Human anterior gradient protein 3 is a small member of the protein disulfide isomerase family. Its binding site in this study comprised a helix bearing both acidic and hydrophobic side chains, together with neighbouring loops and part of a strand.

Target sequence: IAIKKEKRPPQTLSRGWGDDITWVQTYEEGLFYAQKSKKPLMVIHHLEDCQYSQALKKVFAQNEEIQEMAQNKFIMLNLMHETTDKNLSPDGQYVPRIMFVDPSLTVRADIAGRYSNRLYTYEPRDLPLLIENMKKALRLIQSEL

The starting design was a 73-residue minibinder that met this surface with its first and third helices and an N-terminal loop.

Starting sequence: EHSYYSSPYRYYFLRAIFLWNEAIIKGLRNMPKVRRELNYYIRMMEKYLPQLNEIAREAFLLLIRKIRRYLAQ

The predicted pose of the binder on its target:
């Protein structure tokens, strides 16, 4: 896919996770807006060639409650890259991976999915847990203001 | 070609956030290795500040302030 600007940039920015969501493009941009808006940052790591990423993306994009929360209560970032640095993926190098960072720059390692060896992955059947965890991220906001 | 995670300034930013958060969780503030690494990432982040747009610069400065405050405890 070309990096140059397309005539439909919102779909490119969403990468299939929901075209009505405003997607930031970098961690630094996401954290800046999260701090300013007092909203948590939700980061989705995925790969185009990953069947598990594609399966989750489909149900994520179709779920009305998730889409509403993402549009209105979160700063949203999706990164289509696999990290090779274990210091940036301490529990393993896997996708899909969804992490939350609050406005105080606290990484919510305490908000985990179902699997002990892939703490932050979700499968399509885990959408109710993802919804619960998004709500938990909102309740746990530790903004310094 | 460029990995998002391999860009020099983003790498140090993300390393700093994750190491700092791990240090808080595990109580590692006084470990010399952790302190040296956090200070190294601060110095590297400061080196790249002139290259950053305003949004990224503000995010870096916020993180630097929080880590320095943490280390001064």
């Amino acid at each position: 896919i070309a990096i140059k600007k397309e005539k439909r940039p919102p779909q490119t920015l969403s990468r299939g996770w929901g075209d009505d969501i405003t997607w930031v493009q970098t961690y630094e941009e996401g954290l800046f807006y999260a701090q300013k808006s007092k909203k948590p940052l939700m980061v989705i790591h995925h790969l185009e060639d990953c069947q598990y990423s594609q399966a989750l993306k489909k149900v994520f994009a179709q779920n009305e409650e998730i889409q509403e929360m993402a549009q209105n209560k979160f700063i949203m970032l999706n990164l289509m890259h696999e990290t090779t640095d274990k210091n940036l993926s301490p529990d393993g190098q896997y996708v899909p991976r969804i992490m939350f960072v609050d406005p105080s720059l606290t990484v919510r390692a305490d908000i985990a999915g179902r699997y002990s060896n892939r703490l932050y992955t979700y499968e399509p059947r885990d959408l109710p847990l993802l919804i619960e965890n998004m709500k938990k991220a909102l309740r746990l906001i530790q903004s310094e203001l | 070609e460029h990995s998002y995670y391999s860009s020099p300034y983003r790498y140090y930013f993300l390393r700093a956030i994750f190491l700092w958060n791990e240090a808080i969780i595990k109580g590692l503030r006084n470990m010399p290795k952790v302190r040296r690494e956090l200070n190294y990432y601060i110095r590297m982040m400061e080196k790249y500040l002139p290259q950053l747009n305003e949004i990224a610069r503000e995010a870096f400065l916020l993180l630097i302030r929080k880590i320095r405050r943490y280390l001064a405890q």

All structures and outcomes described here were predicted by computation, and none was measured in the laboratory. Each trial made substitutions in the best binder so far, called the parent.

The first trial changed isoleucine 25 to arginine in the binder's first helix, where the isoleucine had only grazed target Ala109. The variant outperformed the starting design in silico and became the parent. Arg25 rested against Ala109, probably because its longer side chain could span the gap.

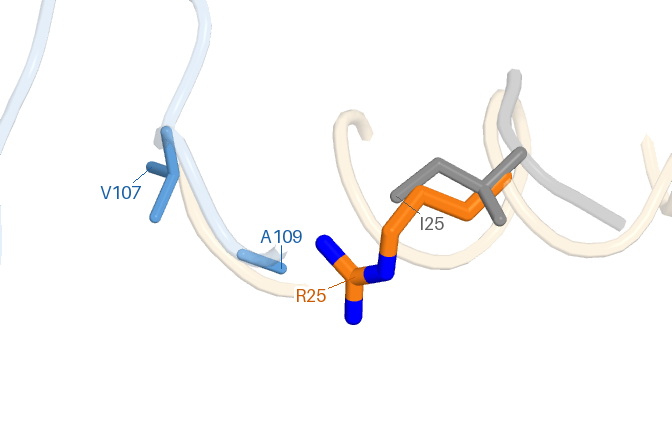
Isoleucine 25 (gray) to arginine (orange), with target Val107 and Ala109 in blue. Dashes in these pictures mark polar contacts in a single prediction; the text counts only contacts that most of the models share.

The second trial combined isoleucine 24 to arginine with alanine 59 to isoleucine. Ile24, in the first helix, had no lasting contact, while Ala59, in the third, lay against target Glu28. The pair outperformed the parent in silico and was carried forward. Arg24 hydrogen-bonded to target Thr106, and Ile59 reached beyond Glu28 to target Leu31, Phe32 and Leu105. Either the new bond or the fuller hydrophobic packing could have accounted for the gain.

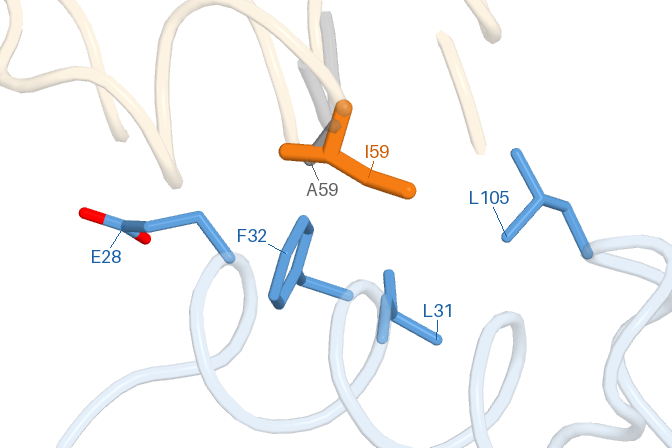
Alanine 59 to isoleucine, among target Glu28, Leu31, Phe32 and Leu105.

Next came arginine 24 to lysine and alanine 56 to glutamate, altering the partner of target Thr106 and a third-helix residue touching target Glu28. Computed performance was about the same, so the parent stood. Both new side chains merely brushed those partners. Contacts gained elsewhere, including a hydrogen bond from binder Tyr4 to Glu28, may have compensated.

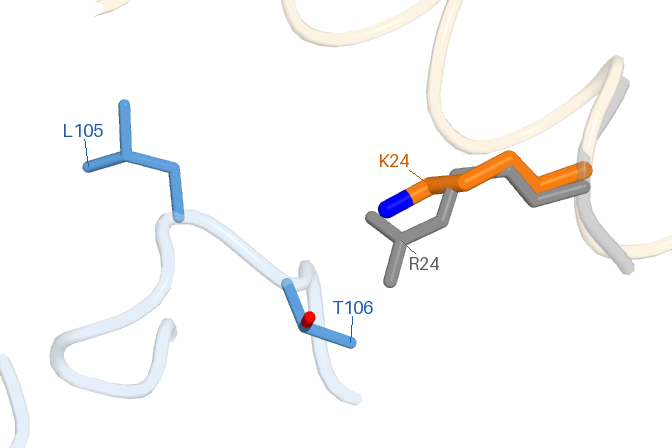
Arginine 24 to lysine, beside target Leu105 and Thr106.

The fourth trial changed phenylalanine 18 to leucine and arginine 25 to glutamate, both in the first helix. Phe18 had covered target Leu88 and Val107, and Arg25 had met Ala109. The variant ran level with the parent in silico and was set aside. Leu18 held only Leu88, and Glu25 scarcely reached Ala109. A smaller hydrophobic residue seemed adequate at position 18, but the contacts did not explain why giving up Arg25 had no evident cost.

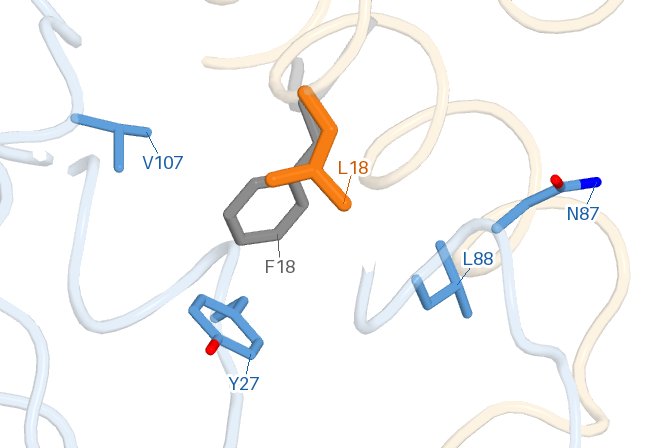
Phenylalanine 18 to leucine, with target Tyr27, Asn87, Leu88 and Val107.

In the fifth trial, phenylalanine 18 to leucine was paired with tyrosine 4 to leucine. Tyr4, in the N-terminal loop, had touched target Thr26, Tyr27 and Leu79. The predictions showed little difference, and the parent remained. Leu4 kept Tyr27 and Leu79, while Leu18 again kept Leu88, suggesting that neither aromatic ring was essential.

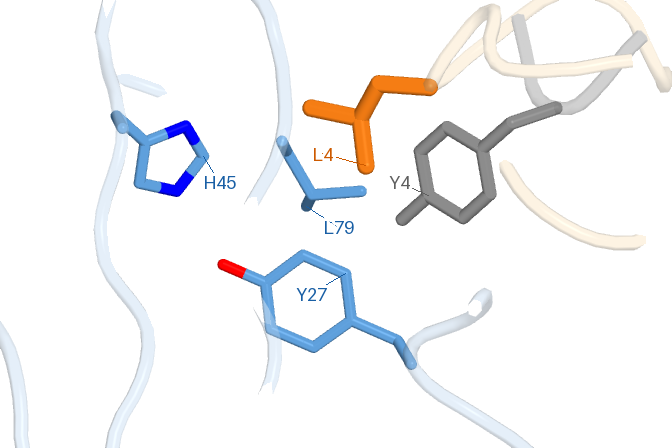
Tyrosine 4 to leucine, with the old binder overlaid on the new pose near target Tyr27, His45 and Leu79.

The sixth trial changed isoleucine 17 to phenylalanine and phenylalanine 60 to histidine. From the first helix, Ile17 had made glancing contact with target Leu31 and Leu105; Phe60, in the third, had no consistent partner. This design outperformed the parent in silico and replaced it. Phe17 settled among target Leu31, Val101, Leu105 and Val107, and His60 lay against target Glu28. The larger ring at position 17 plausibly filled a hydrophobic hollow, although neither substitution was tested alone.

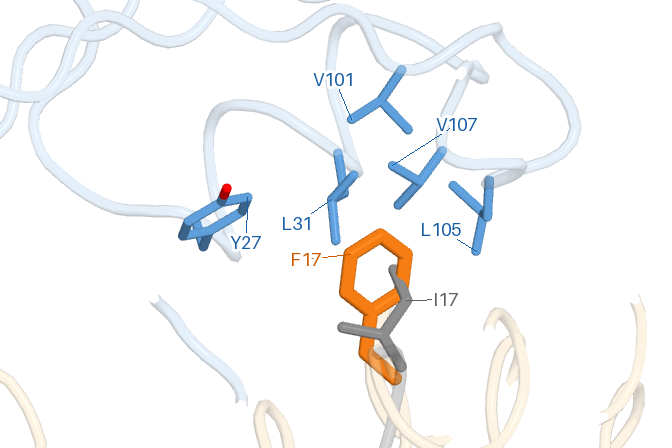
Isoleucine 17 to phenylalanine, among target Leu31, Val101, Leu105 and Val107.

Leucine 14 to alanine followed, at a first-helix position that had contacted target Tyr27 and Leu88. The variant roughly matched the parent in silico and was not kept. Ala14 only skimmed Leu88, but binder Tyr4 and Tyr5 engaged target Tyr27 and His81, respectively, perhaps offsetting the lost packing.

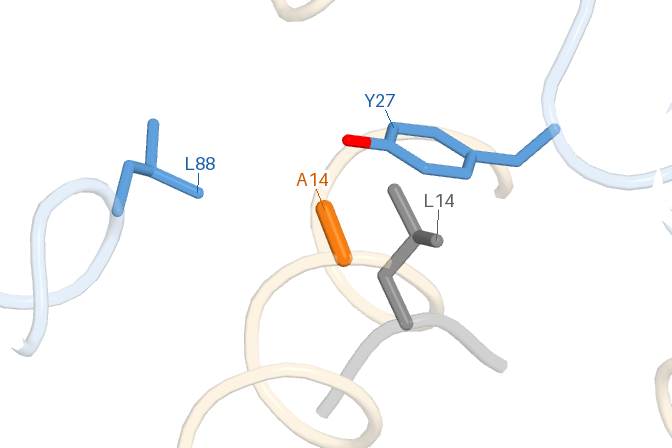
Leucine 14 to alanine, beside target Tyr27 and Leu88.

The eighth trial changed isoleucine 55 to leucine, where the binder's third helix met target Glu29, Phe32 and Tyr33. The computed outcome hardly moved, and isoleucine was retained. Leucine touched the same residues, so this surface appeared indifferent to where the side chain branched.

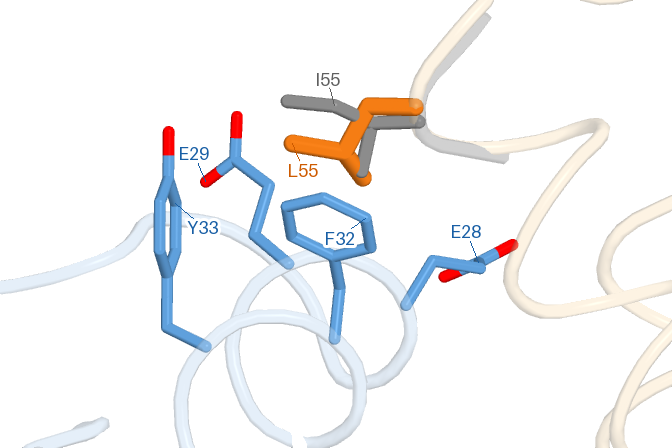
Isoleucine 55 to leucine, with target Glu28, Glu29, Phe32 and Tyr33.

The ninth trial joined phenylalanine 18 to asparagine with lysine 66 to serine. In this parent, Phe18 contacted target Tyr27, Asn87, Leu88 and Val107, while Lys66, in the third helix, leaned on target Leu105. The variant underperformed by a wide margin in silico and was dropped. Asn18 hydrogen-bonded to the backbone of Asn87 and Leu88, and Ser66 made no sustained contact. Since leucine had been tolerated at position 18, loss of hydrophobic cover there was a likely cause, though the serine may have contributed.

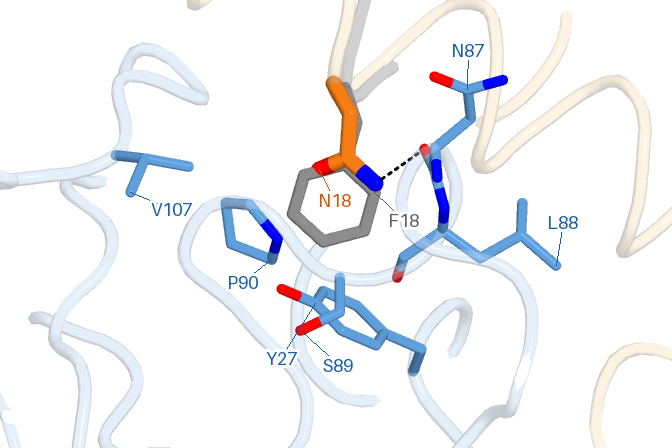
Phenylalanine 18 to asparagine, near target Tyr27, Asn87, Leu88 and Val107.

The tenth trial changed phenylalanine 13 to arginine and arginine 24 to tyrosine. Phe13, in the first helix, had lain across target Glu28 and Leu31, and Arg24 had bonded to Thr106. In silico, the design severely underperformed the parent, which was retained. The binder could not be placed reliably on the target, so no new contacts could be read. A charge beside Leu31 may have disrupted hydrophobic packing, but a poor fit of the tyrosine could not be excluded.

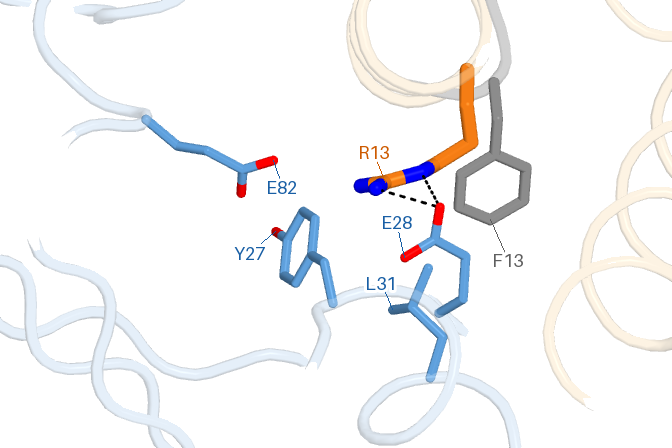
Phenylalanine 13 to arginine, with target Tyr27, Glu28, Leu31 and Glu82.

Arginine 10 to asparagine was then tried with lysine 66 to threonine. Arg10 had formed a salt bridge from the first helix to target Glu28, and Lys66 had touched Leu105. The result was a near tie in silico, leaving the parent in place. Asn10 hydrogen-bonded to Glu28, apparently an adequate stand-in for the ion pair, while Thr66 only grazed target Leu145. That Lys66 could be spared here pointed further to Asn18 as the liability in the ninth trial.

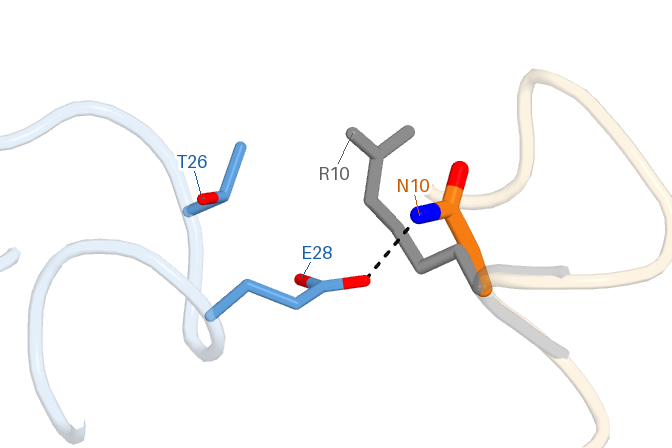
Arginine 10 to asparagine, beside target Thr26 and Glu28.

The twelfth trial changed arginine 24 to threonine, again replacing the hydrogen-bond partner of target Thr106. The variant performed on a par with the parent in silico and was not adopted. Thr24 had no persistent contact, implying that the bond mattered little and, indirectly, that Ile59 had contributed more to the second trial's gain.

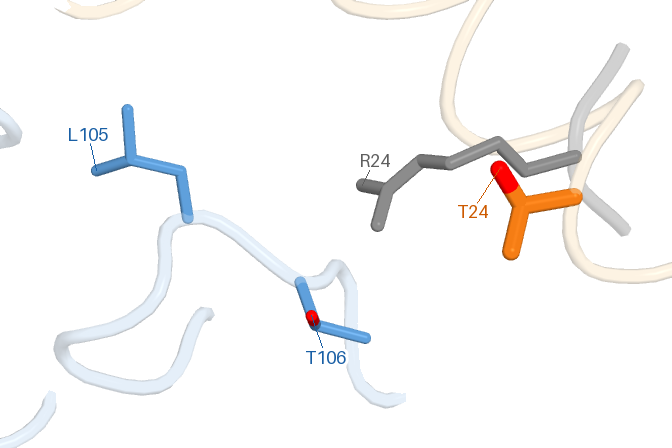
Arginine 24 to threonine, near target Leu105 and Thr106.

The thirteenth trial combined asparagine 21 to glutamate with leucine 62 to asparagine. Asn21, in the first helix, had hydrogen-bonded to the backbone of target Leu105 and Val107; Leu62, in the third, had rested against target Gln35 and Leu105. The pair greatly underperformed in silico and was discarded. Glu21 kept the backbone bond to Val107 but not to Leu105, and Asn62 left Leu105, touching target Phe32 and bonding to Gln35. The binder shifted, and its Phe13 and Phe17 lost hydrophobic contacts. Glutamate's inability to donate a side-chain hydrogen bond, the loss of leucine's nonpolar surface, or both may have been responsible.

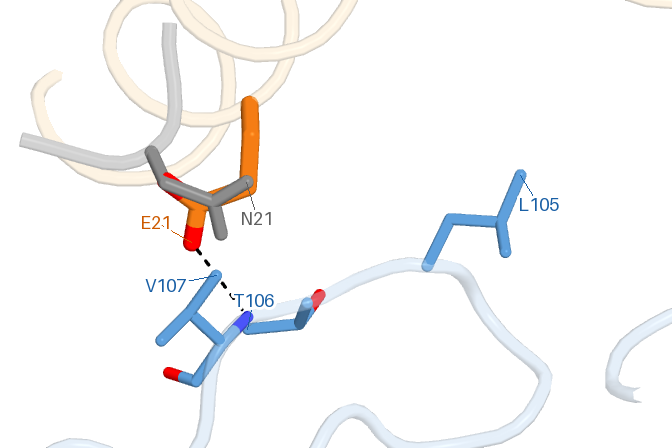
Asparagine 21 to glutamate, alongside target Leu105, Thr106 and Val107.

The fourteenth trial changed tyrosine 4 to isoleucine, at a loop position that in this parent only brushed target Thr26. Predicted performance was essentially unchanged, and the parent stayed. Ile4 lay against target His81 and Leu88. The loop's contacts had varied from trial to trial, suggesting that it was an adaptable, minor part of the interface.

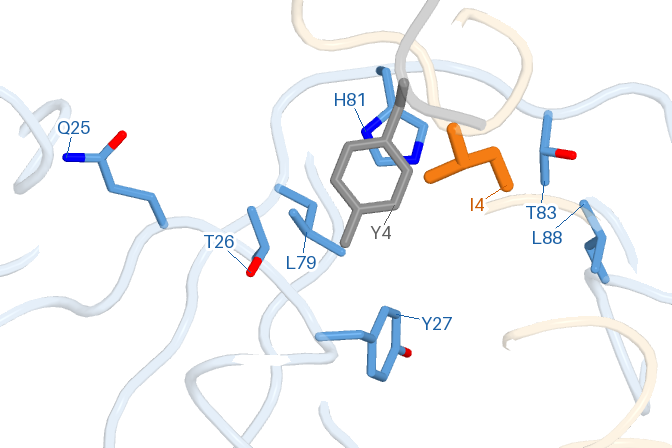
Tyrosine 4 to isoleucine, with target Thr26, Tyr27, His81 and Leu88.

The best design overall was that of the sixth trial, which far outperformed the start in silico and had a confidently predicted interface. It differed from the start by Phe17, Arg24, Arg25, Ile59 and His60.

Final sequence: EHSYYSSPYRYYFLRAFFLWNEARRKGLRNMPKVRRELNYYIRMMEKYLPQLNEIAREIHLLLIRKIRRYLAQ

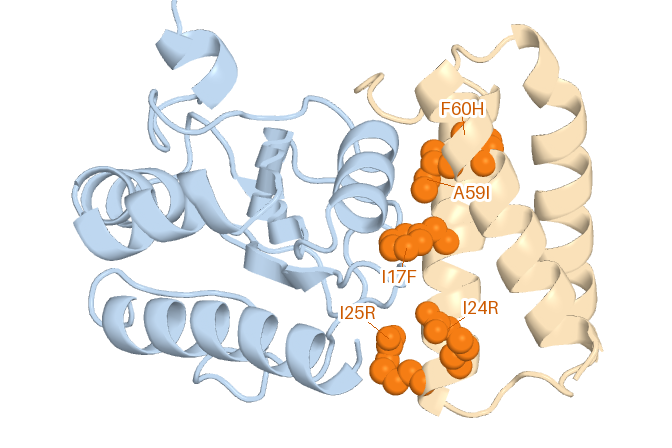
The final complex, with the target in pale blue, the binder in pale orange and the side chains that differ from the start as orange spheres.

Taken together, the predictions favored thorough hydrophobic cover of the target surface around Leu31, Leu105 and Val107. The binder supplied it with phenylalanines at positions 13 and 17, phenylalanine or leucine at 18, and large aliphatic residues at 59 and 62. Around this core, they favored an asparagine at 21 to pair with the target's loop backbone, and accepted either arginine or asparagine at 10 as a partner for target Glu28. Arginine was preferred to isoleucine at 25, while binder positions 4, 14, 24, 55 and 66 each tolerated some change. What the predictions disfavored, always in paired substitutions, was polar or charged residues in place of the hydrophobic ones at 13, 18 and 62, and a carboxylate in place of the amide at 21.